# Designing a minibinder for the acidic cleft of ribonuclease H

Ribonuclease H from Rhodopirellula baltica posed a mixed chemical problem. The site combined a cluster of carboxylates, a glycine-rich loop with exposed backbone, and an aromatic patch bordered by basic residues. One small protein had to complement all three.

Target sequence: MTDSKTEAAFKPVELYTDGACSGNPGPGGWAFVLRCPRTLKEIQRSGGQPHTTNNQMELMAVIRGLEALKEPCAVDLYSDSKYVGQGMSSWMAGWKSRGWKRKDGSKLVPVKNVELWQELDQQMQAHRVTYHHVKGHAGHTENELCDKLAVAAYQQYL

Starting binder, 66 residues: MITPEERERLEKIVSALEDEVYGLFEKGIPLPDYTRTIEILQAKLNGTDDPAYRSLLKRAINARDV

Structure prediction before any mutation:
């Protein structure tokens, strides 16, 4: 039988993220909300970049949210990005095994946004992250806040 | 303004687009060109600031850009 380690006590946290861009490429912003479900304390952060894409800002929001954690956590991630979700849950395993390449027809091509995916992979090694898809923002107050914060964050570059 | 009925139709279109793109991408099959589809969605959303409608366009762009 394989050894099973005693269950590690990972601190539970909720992470809500969103990215936004004025153009694509163009000025964009990311935002996250981290919440401890046991105390309801929150951290809200955002940032902007003058030349970026929606997918890059979606990834950045998750990376910055996980970076803010001071210890290993069990993270419930809420995002409306299927790009982030599919990459984390399915695609990255194959990409890593092929040196961050993917099949594109008969060719093997570099994965787009590879540096951001590599940063995310490092964060996911430190934490236990479970992705939860949010369909749009209707009824998801925290993701609506992240949208507003992300949009506000890129206004300085218009 | 986009009617609720048109919003539902756009949701189905964007969902089908996402399913197609992510499915083809995952299988390593080259993607069709979605430039015209994105242009049409942008034109339909011109003049609206409703976050739900902006989300539809964002989802379509994110899928195209994998």
């Amino acid at each position: 039988m394989t050894d099973s380690k005693t269950e590690a006590a990972f601190k539970p946290v909720e992470l809500y993220t969103d990215g936004a861009c004025s153009g694509n490429p163009g000025p964009g912003g990311w935002a996250f909300v981290l919440r401890c479900p046991r105390t309801l304390k929150e951290i809200q952060r955002s940032g902007g970049q003058p030349h970026t894409t929606n997918n890059q800002m979606e990834l950045m929001a998750v990376i910055r949210g996980l970076e803010a954690l001071k210890e290993p956590c069990a993270v419930d991630l809420y995002s409306d990005s299927k790009y982030v979700g599919q990459g984390m849950s399915s695609w990255m395993a194959g990409w890593k095994s092929r040196g961050w390449k993917r099949k594109d027809g008969s060719k093997l091509v570099p994965v787009k946004n590879v540096e951001l995916w590599q940063e995310l992979d490092q964060q996911m090694q430190a934490h236990r992250v479970t992705y939860h898809h949010v369909k749009g923002h209707a009824g998801h107050t925290e993701n609506e806040l992240c949208d507003k914060l992300a949009v506000a964050a890129y206004q300085q570059y218009l | 303004m986009i009617t609720p009925e048109e919003r539902e139709r756009l949701e189905k279109i964007v969902s089908a687009l996402e399913d197609e793109v992510y499915g083809l991408f995952e299988k390593g099959i080259p993607l069709p060109d979605y430039t015209r589809t994105i242009e049409i969605l942008q034109a339909k959303l011109n003049g609206t600031d409703d976050p739900a409608y902006r989300s539809l366009l964002k989802r379509a762009i994110n899928a195209r850009d994998v």

All structures and binding outcomes described here came from computation, and none was measured.

Initially, the binder's first helix laid Y22, F25 and E26 against target W91. Its third helix pointed K58 toward target D18, E58 and D80, and R54 toward target D147. Each new design added mutations to the incumbent, the best binder up to that point, and was compared with it.

## E to T at position 26, G to Y at position 28, K to Y at position 58

Predicted binding was far weaker, and the starting design remained the incumbent. Binder T26 gave up the glutamate's contacts with target S90 and W91, and Y28 lost the glycine's backbone hydrogen bond to target G105. Binder Y58, unable to form salt bridges, left the carboxylates for target loop residues C21 to N24. The binder also shifted, and no single mutation could be assigned the blame.

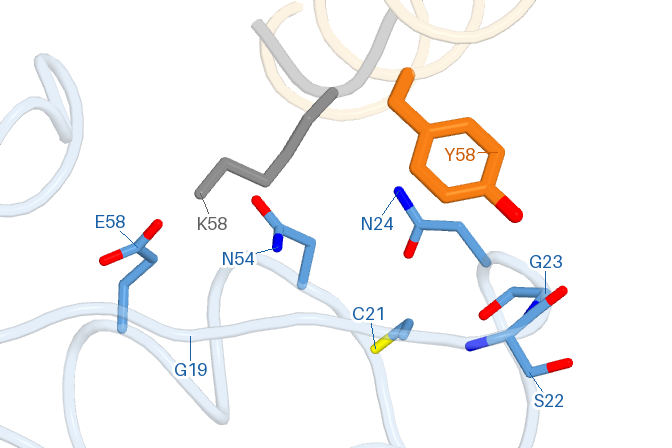
K to Y at binder position 58 near target C21, N24 and E58, with the old side chain gray, the new one orange and target residues blue. Dashes in these pictures mark polar contacts in a single prediction; a bond that most other predictions lack is treated as absent in the text.

## N to R at position 62

This third-helix mutation was predicted to boost binding, and the design became the incumbent. The asparagine had touched only target N55. Arginine kept that contact, formed salt bridges with target E58 and D80, hydrogen-bonded to the D80 backbone and packed against N54 and S81. A long, positive side chain reaching the acidic cluster probably outweighed small losses along the first helix.

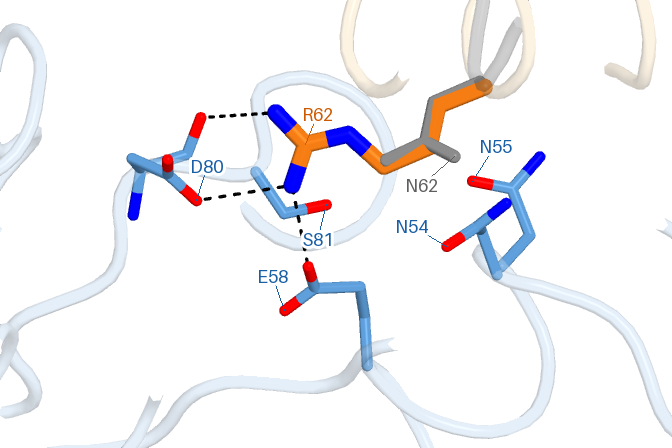
N to R at binder position 62, with target N55, E58, D80 and S81.

## R to P at position 36, T to S at position 37, V to A at position 66

Together these mutations gave stronger predicted binding and were carried forward as the new incumbent. Binder loop positions 36 and 37 had no lasting target contact before or after. The terminal A66 still rested on target Y83 and added a backbone hydrogen bond to target K112. Binder Y22 and Q42 gained hydrogen bonds to the backbone of target Y83 and C21, respectively. The binder may have seated better, though the contributions could not be separated.

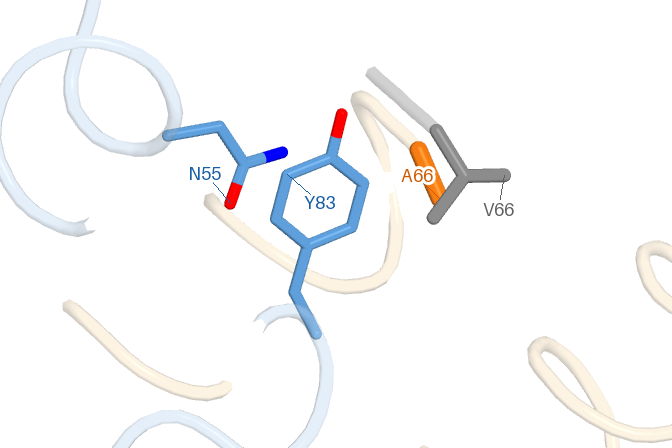
V to A at binder position 66, beside target N55 and Y83.

## Y to E at position 22, F to P at position 25, D to E at position 65

The combination was expected to hurt binding badly and was dropped. Binder E22 formed a salt bridge with target K82 but abandoned Y83 and W91. Binder P25 retained target W91 while losing W95 and R102. In the third helix, E65 gained hydrogen bonds around target T53 but lost the salt bridge to K112. New polar contacts apparently could not replace the aromatic packing, and proline may also have distorted the first helix.

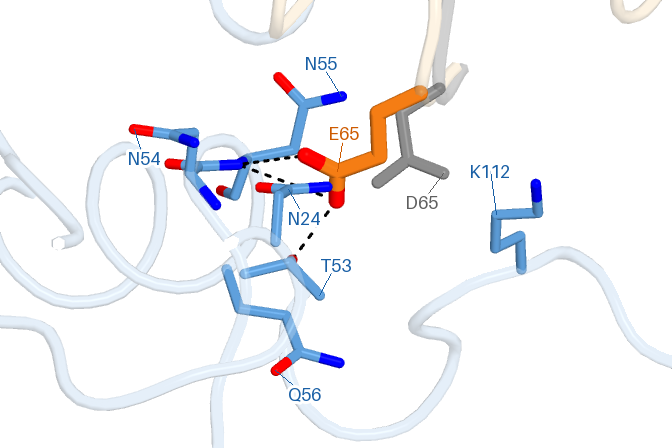
D to E at binder position 65, with target N24, T53, N55 and K112.

## L to F at position 45

Predicted binding weakened, so the leucine stayed. From the second helix it had only grazed target C21 and N54, and phenylalanine found no stable partner. Nearby, binder Q42 lost its hydrogen bond to the target C21 backbone, hinting that the bulkier ring disturbed the fit against that loop.

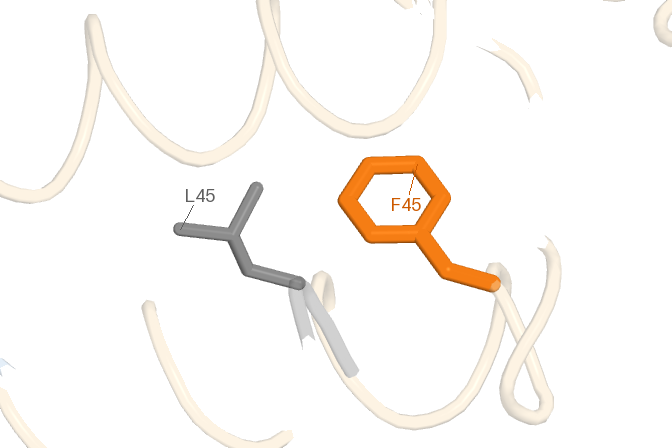
L to F at binder position 45, with the old binder overlaid on the new pose and no target residue near enough to draw.

## E to P at position 26

Proline was predicted to diminish binding and was not kept. The binder's glutamate had lain against target W91, whereas proline made no sustained contact, and binder P30 came away from target G105. Lost packing and proline's missing amide hydrogen, which can unsettle a helix, were both plausible causes.

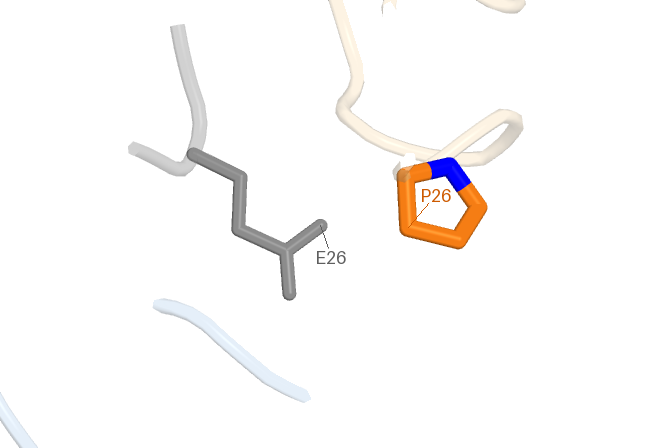
E to P at binder position 26, with the old binder overlaid on the new pose and no target residue within drawing range.

## R to E at position 7, R to Q at position 54, A to R at position 66

This design had weaker predicted binding and left the incumbent in place. Binder E7 lost a glancing contact with target H137, and neutral Q54 lost the salt bridge to target D147. Binder R66 still lay on target Y83 but lacked the backbone hydrogen bond to K112. Removing positive charge beside an acidic site was a reasonable suspect, although no mutation was tested alone.

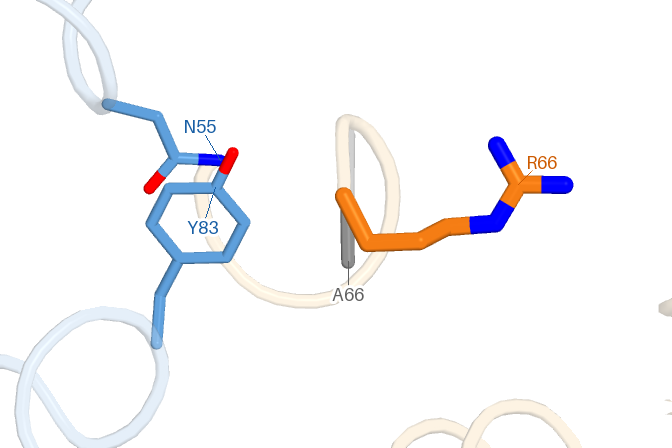
A to R at binder position 66, beside target N55 and Y83.

## K to Q at position 27

Predicted binding was essentially unchanged, and the incumbent stood. This first-helix lysine had merely brushed target K103, and glutamine made no persistent contact. The charge at this peripheral position seemed to matter little.

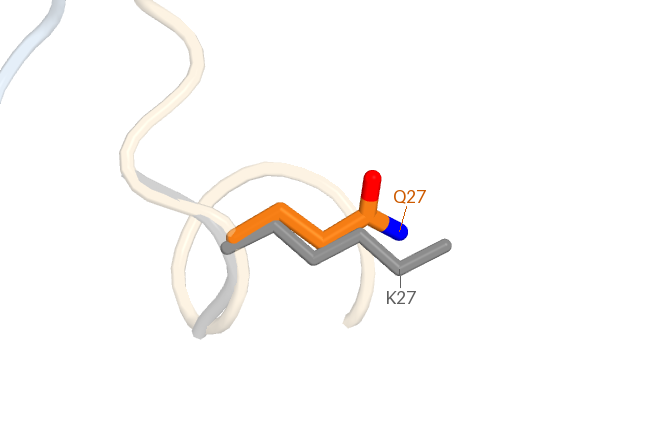
K to Q at binder position 27, with no target residue close enough to appear.

## E to Q at position 26

The amide was expected neither to help nor to hurt, and was not adopted. Binder Q26 kept the packing on target W91 and added a hydrogen bond to target S90. Neither that bond nor the glutamate's charge appeared important.

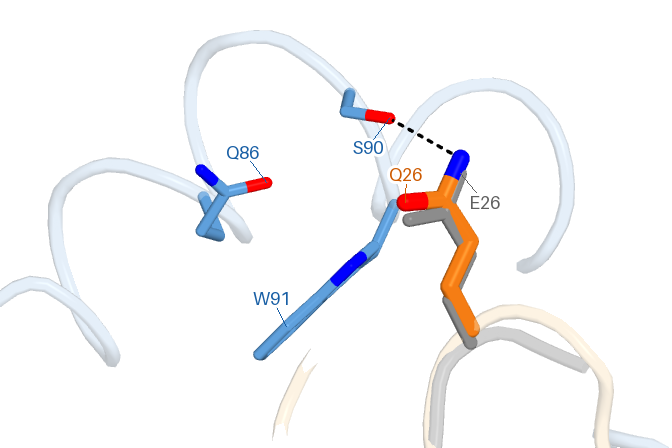
E to Q at binder position 26, with target Q86, S90 and W91.

## E to M at position 26

Methionine left predicted binding about level, so glutamate remained. It lay against target W91, as glutamate and glutamine had. Since proline had fared worse, this binder position seemed to need a helix-compatible side chain long enough to reach the indole, whatever its tip.

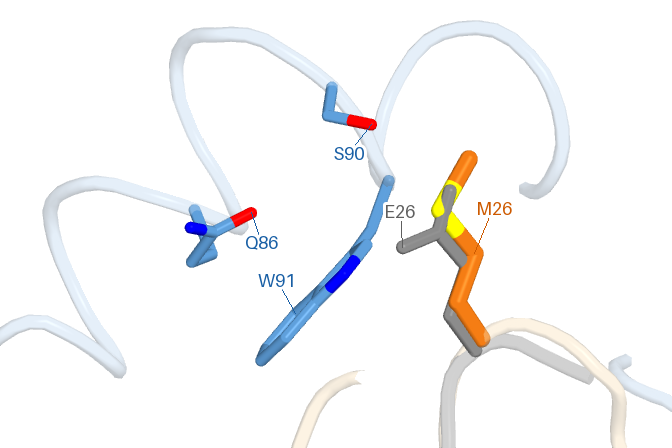
E to M at binder position 26, with target Q86, S90 and W91.

## K to W at position 58

Tryptophan was predicted to diminish binding and was rejected. In the incumbent, the lysine formed salt bridges with target D18 and D147 and hydrogen-bonded to the G19 backbone. The indole instead packed on target C21, G23, N24 and N54, and the binder moved. This echoed the earlier tyrosine, now without accompanying mutations, suggesting that aromatic packing could not substitute for a cation among the carboxylates.

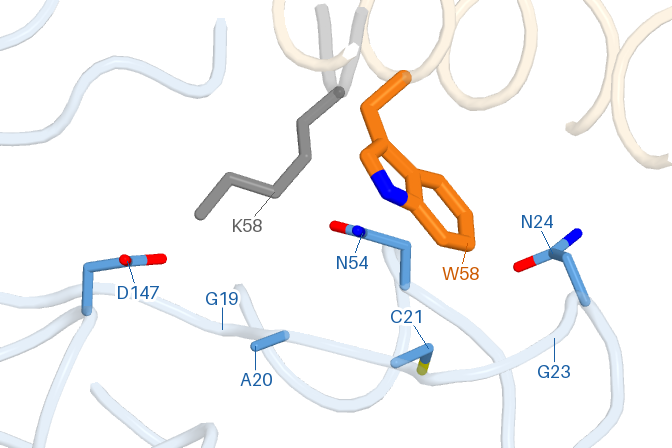
K to W at binder position 58, with target G19, C21, N24, N54 and D147.

## Y to F at position 22

Removing the hydroxyl made no clear difference to predicted binding, and tyrosine was retained. Binder F22 still packed against target K82, Y83 and W91 but lost the hydrogen bond to the Y83 backbone. The ring therefore seemed to supply most of this residue's value.

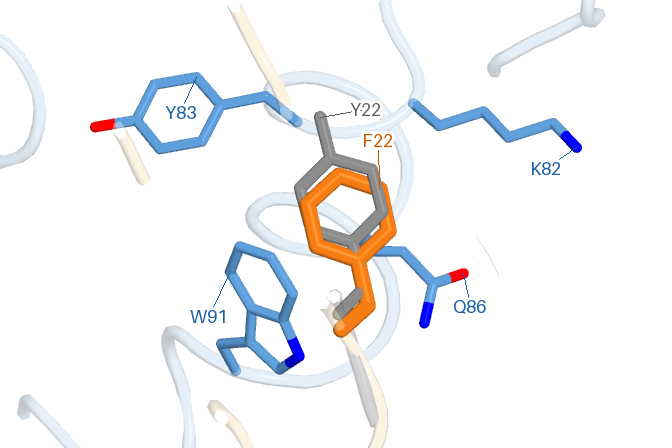
Y to F at binder position 22, among target K82, Y83, Q86 and W91.

## Q to L at position 42, N to P at position 46, R to L at position 54

Predicted binding became much weaker, and the design was discarded. In the second helix, binder Q42 had hydrogen-bonded to target N54 and the C21 backbone, and binder N46 to the target S22 backbone. Binder R54 had paired with target D147. None of the replacements held a contact. Nonpolar side chains cannot make those bonds, and proline may have strained the helix, but the shares of the loss were unresolved.

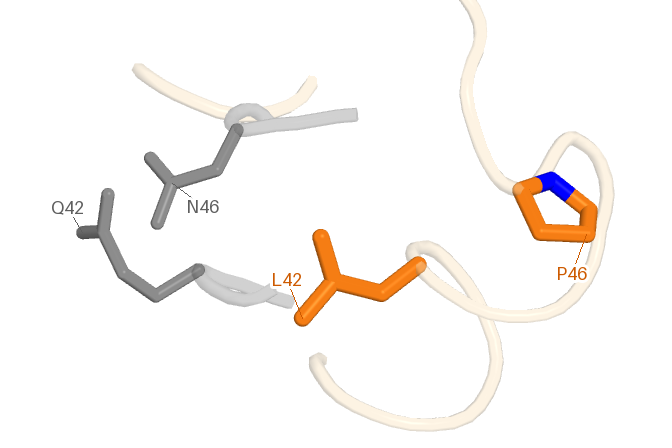
Q to L at binder position 42 and N to P at position 46, with the old binder overlaid on the new pose and no target residue near enough to show.

## A to S at position 66

With serine at the binder's C terminus, predicted binding stayed about the same, and alanine was kept. Serine still packed on target Y83, and losing the backbone hydrogen bond to target K112 had no evident cost. Either small side chain appeared to fit.

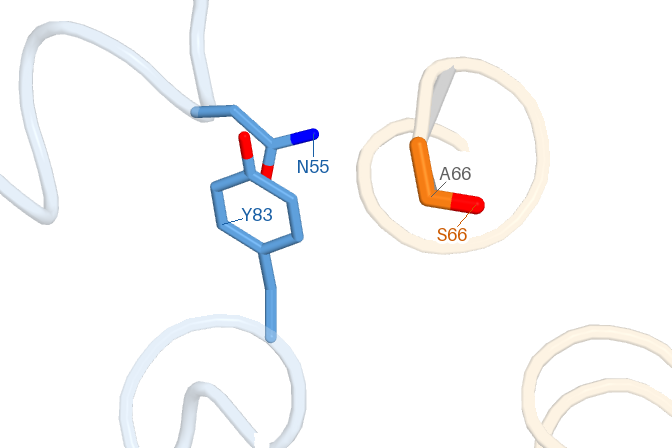
A to S at binder position 66, beside target N55 and Y83.

## E to D at position 11, I to T at position 38, I to L at position 61

These mutations were expected to hurt binding severely and were abandoned. Binder E11 had rested on target K135, I38 had skimmed target N24, and I61 had packed on target N24 and N54. The variant could not be placed reliably on the target, so its contacts were unknown. The old contacts did not explain so large an effect from such modest substitutions.

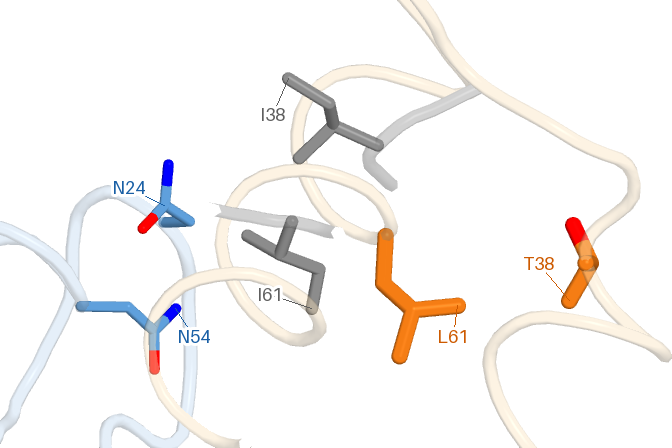
I to L at binder position 61 and I to T at position 38, with the variant overlaid on the incumbent's pose near target N24 and N54.

## A to F at position 52

The larger side chain was predicted to leave binding much as it was, and the incumbent held. Alanine, early in the third helix, had scarcely reached target G136 and H137, whereas phenylalanine packed on both. Extra contact with this loop apparently offered little.

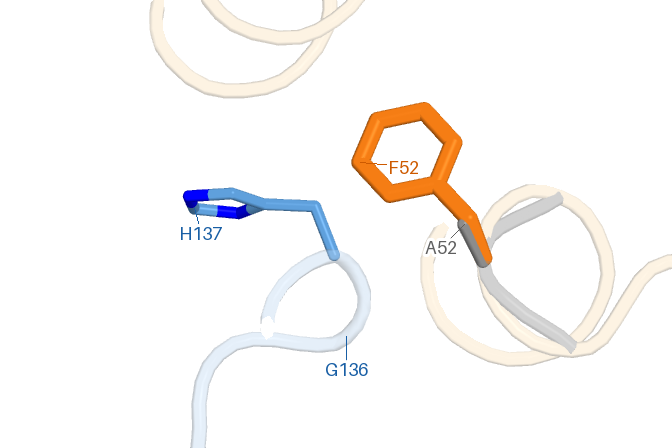
A to F at binder position 52, against target G136 and H137.

## A to E at position 66

Predicted binding was weaker with glutamate, which was not retained. Binder E66 hydrogen-bonded to target Y83 and packed on Y83 and K112, but the backbone hydrogen bond to K112 disappeared, as did binder D65's salt bridge to it. Because serine had shed that backbone bond harmlessly, interference with the neighboring salt bridge was the likelier explanation.

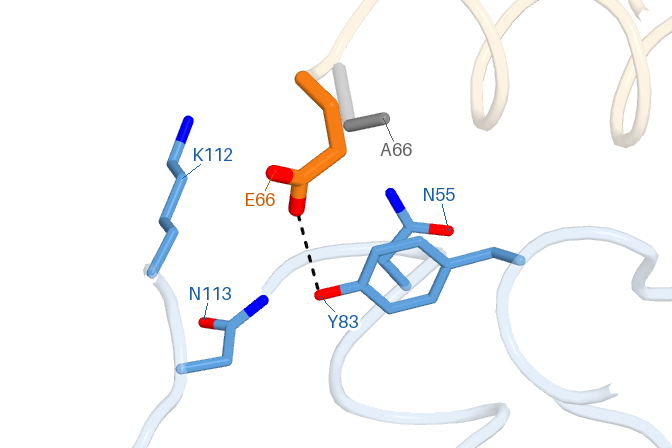
A to E at binder position 66, with target N55, Y83, K112 and N113.

## The final design

The best design carried R to P at position 36, T to S at position 37, N to R at position 62 and V to A at position 66. Its predicted binding was far stronger than the starting binder's, and its interface was modelled with confidence.

Final binder: MITPEERERLEKIVSALEDEVYGLFEKGIPLPDYTPSIEILQAKLNGTDDPAYRSLLKRAIRARDA

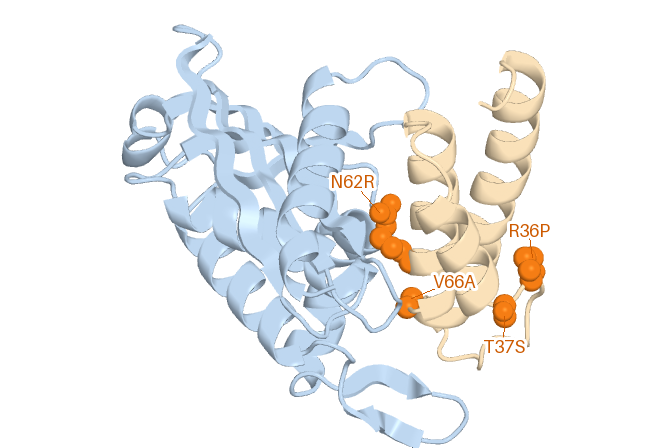
The final complex, with the target pale blue, the binder pale orange and side chains differing from the start as orange spheres.

## What this target wanted from a binder

Above all, the predictions favored long cations in the acidic cleft: binder K58 against target D18 and D147, and binder R62 against target E58 and D80. They also favored an aromatic ring at binder position 22, a side chain reaching target W91 from position 26, and a small residue at position 66.

Evidence from combined mutations, necessarily less certain, supported keeping binder F25 on the target's tryptophans, Q42 and N46 along its glycine-rich loop, R54 beside target D147, D65 beside target K112, and G28 and I61 in place.

The predictions disfavored aromatics at binder position 58, phenylalanine at 45, proline at 26 and glutamate at 66. Added contacts at the rim brought no clear gain, whereas matching the cleft's charge gave the only predicted improvement traceable to a single mutation.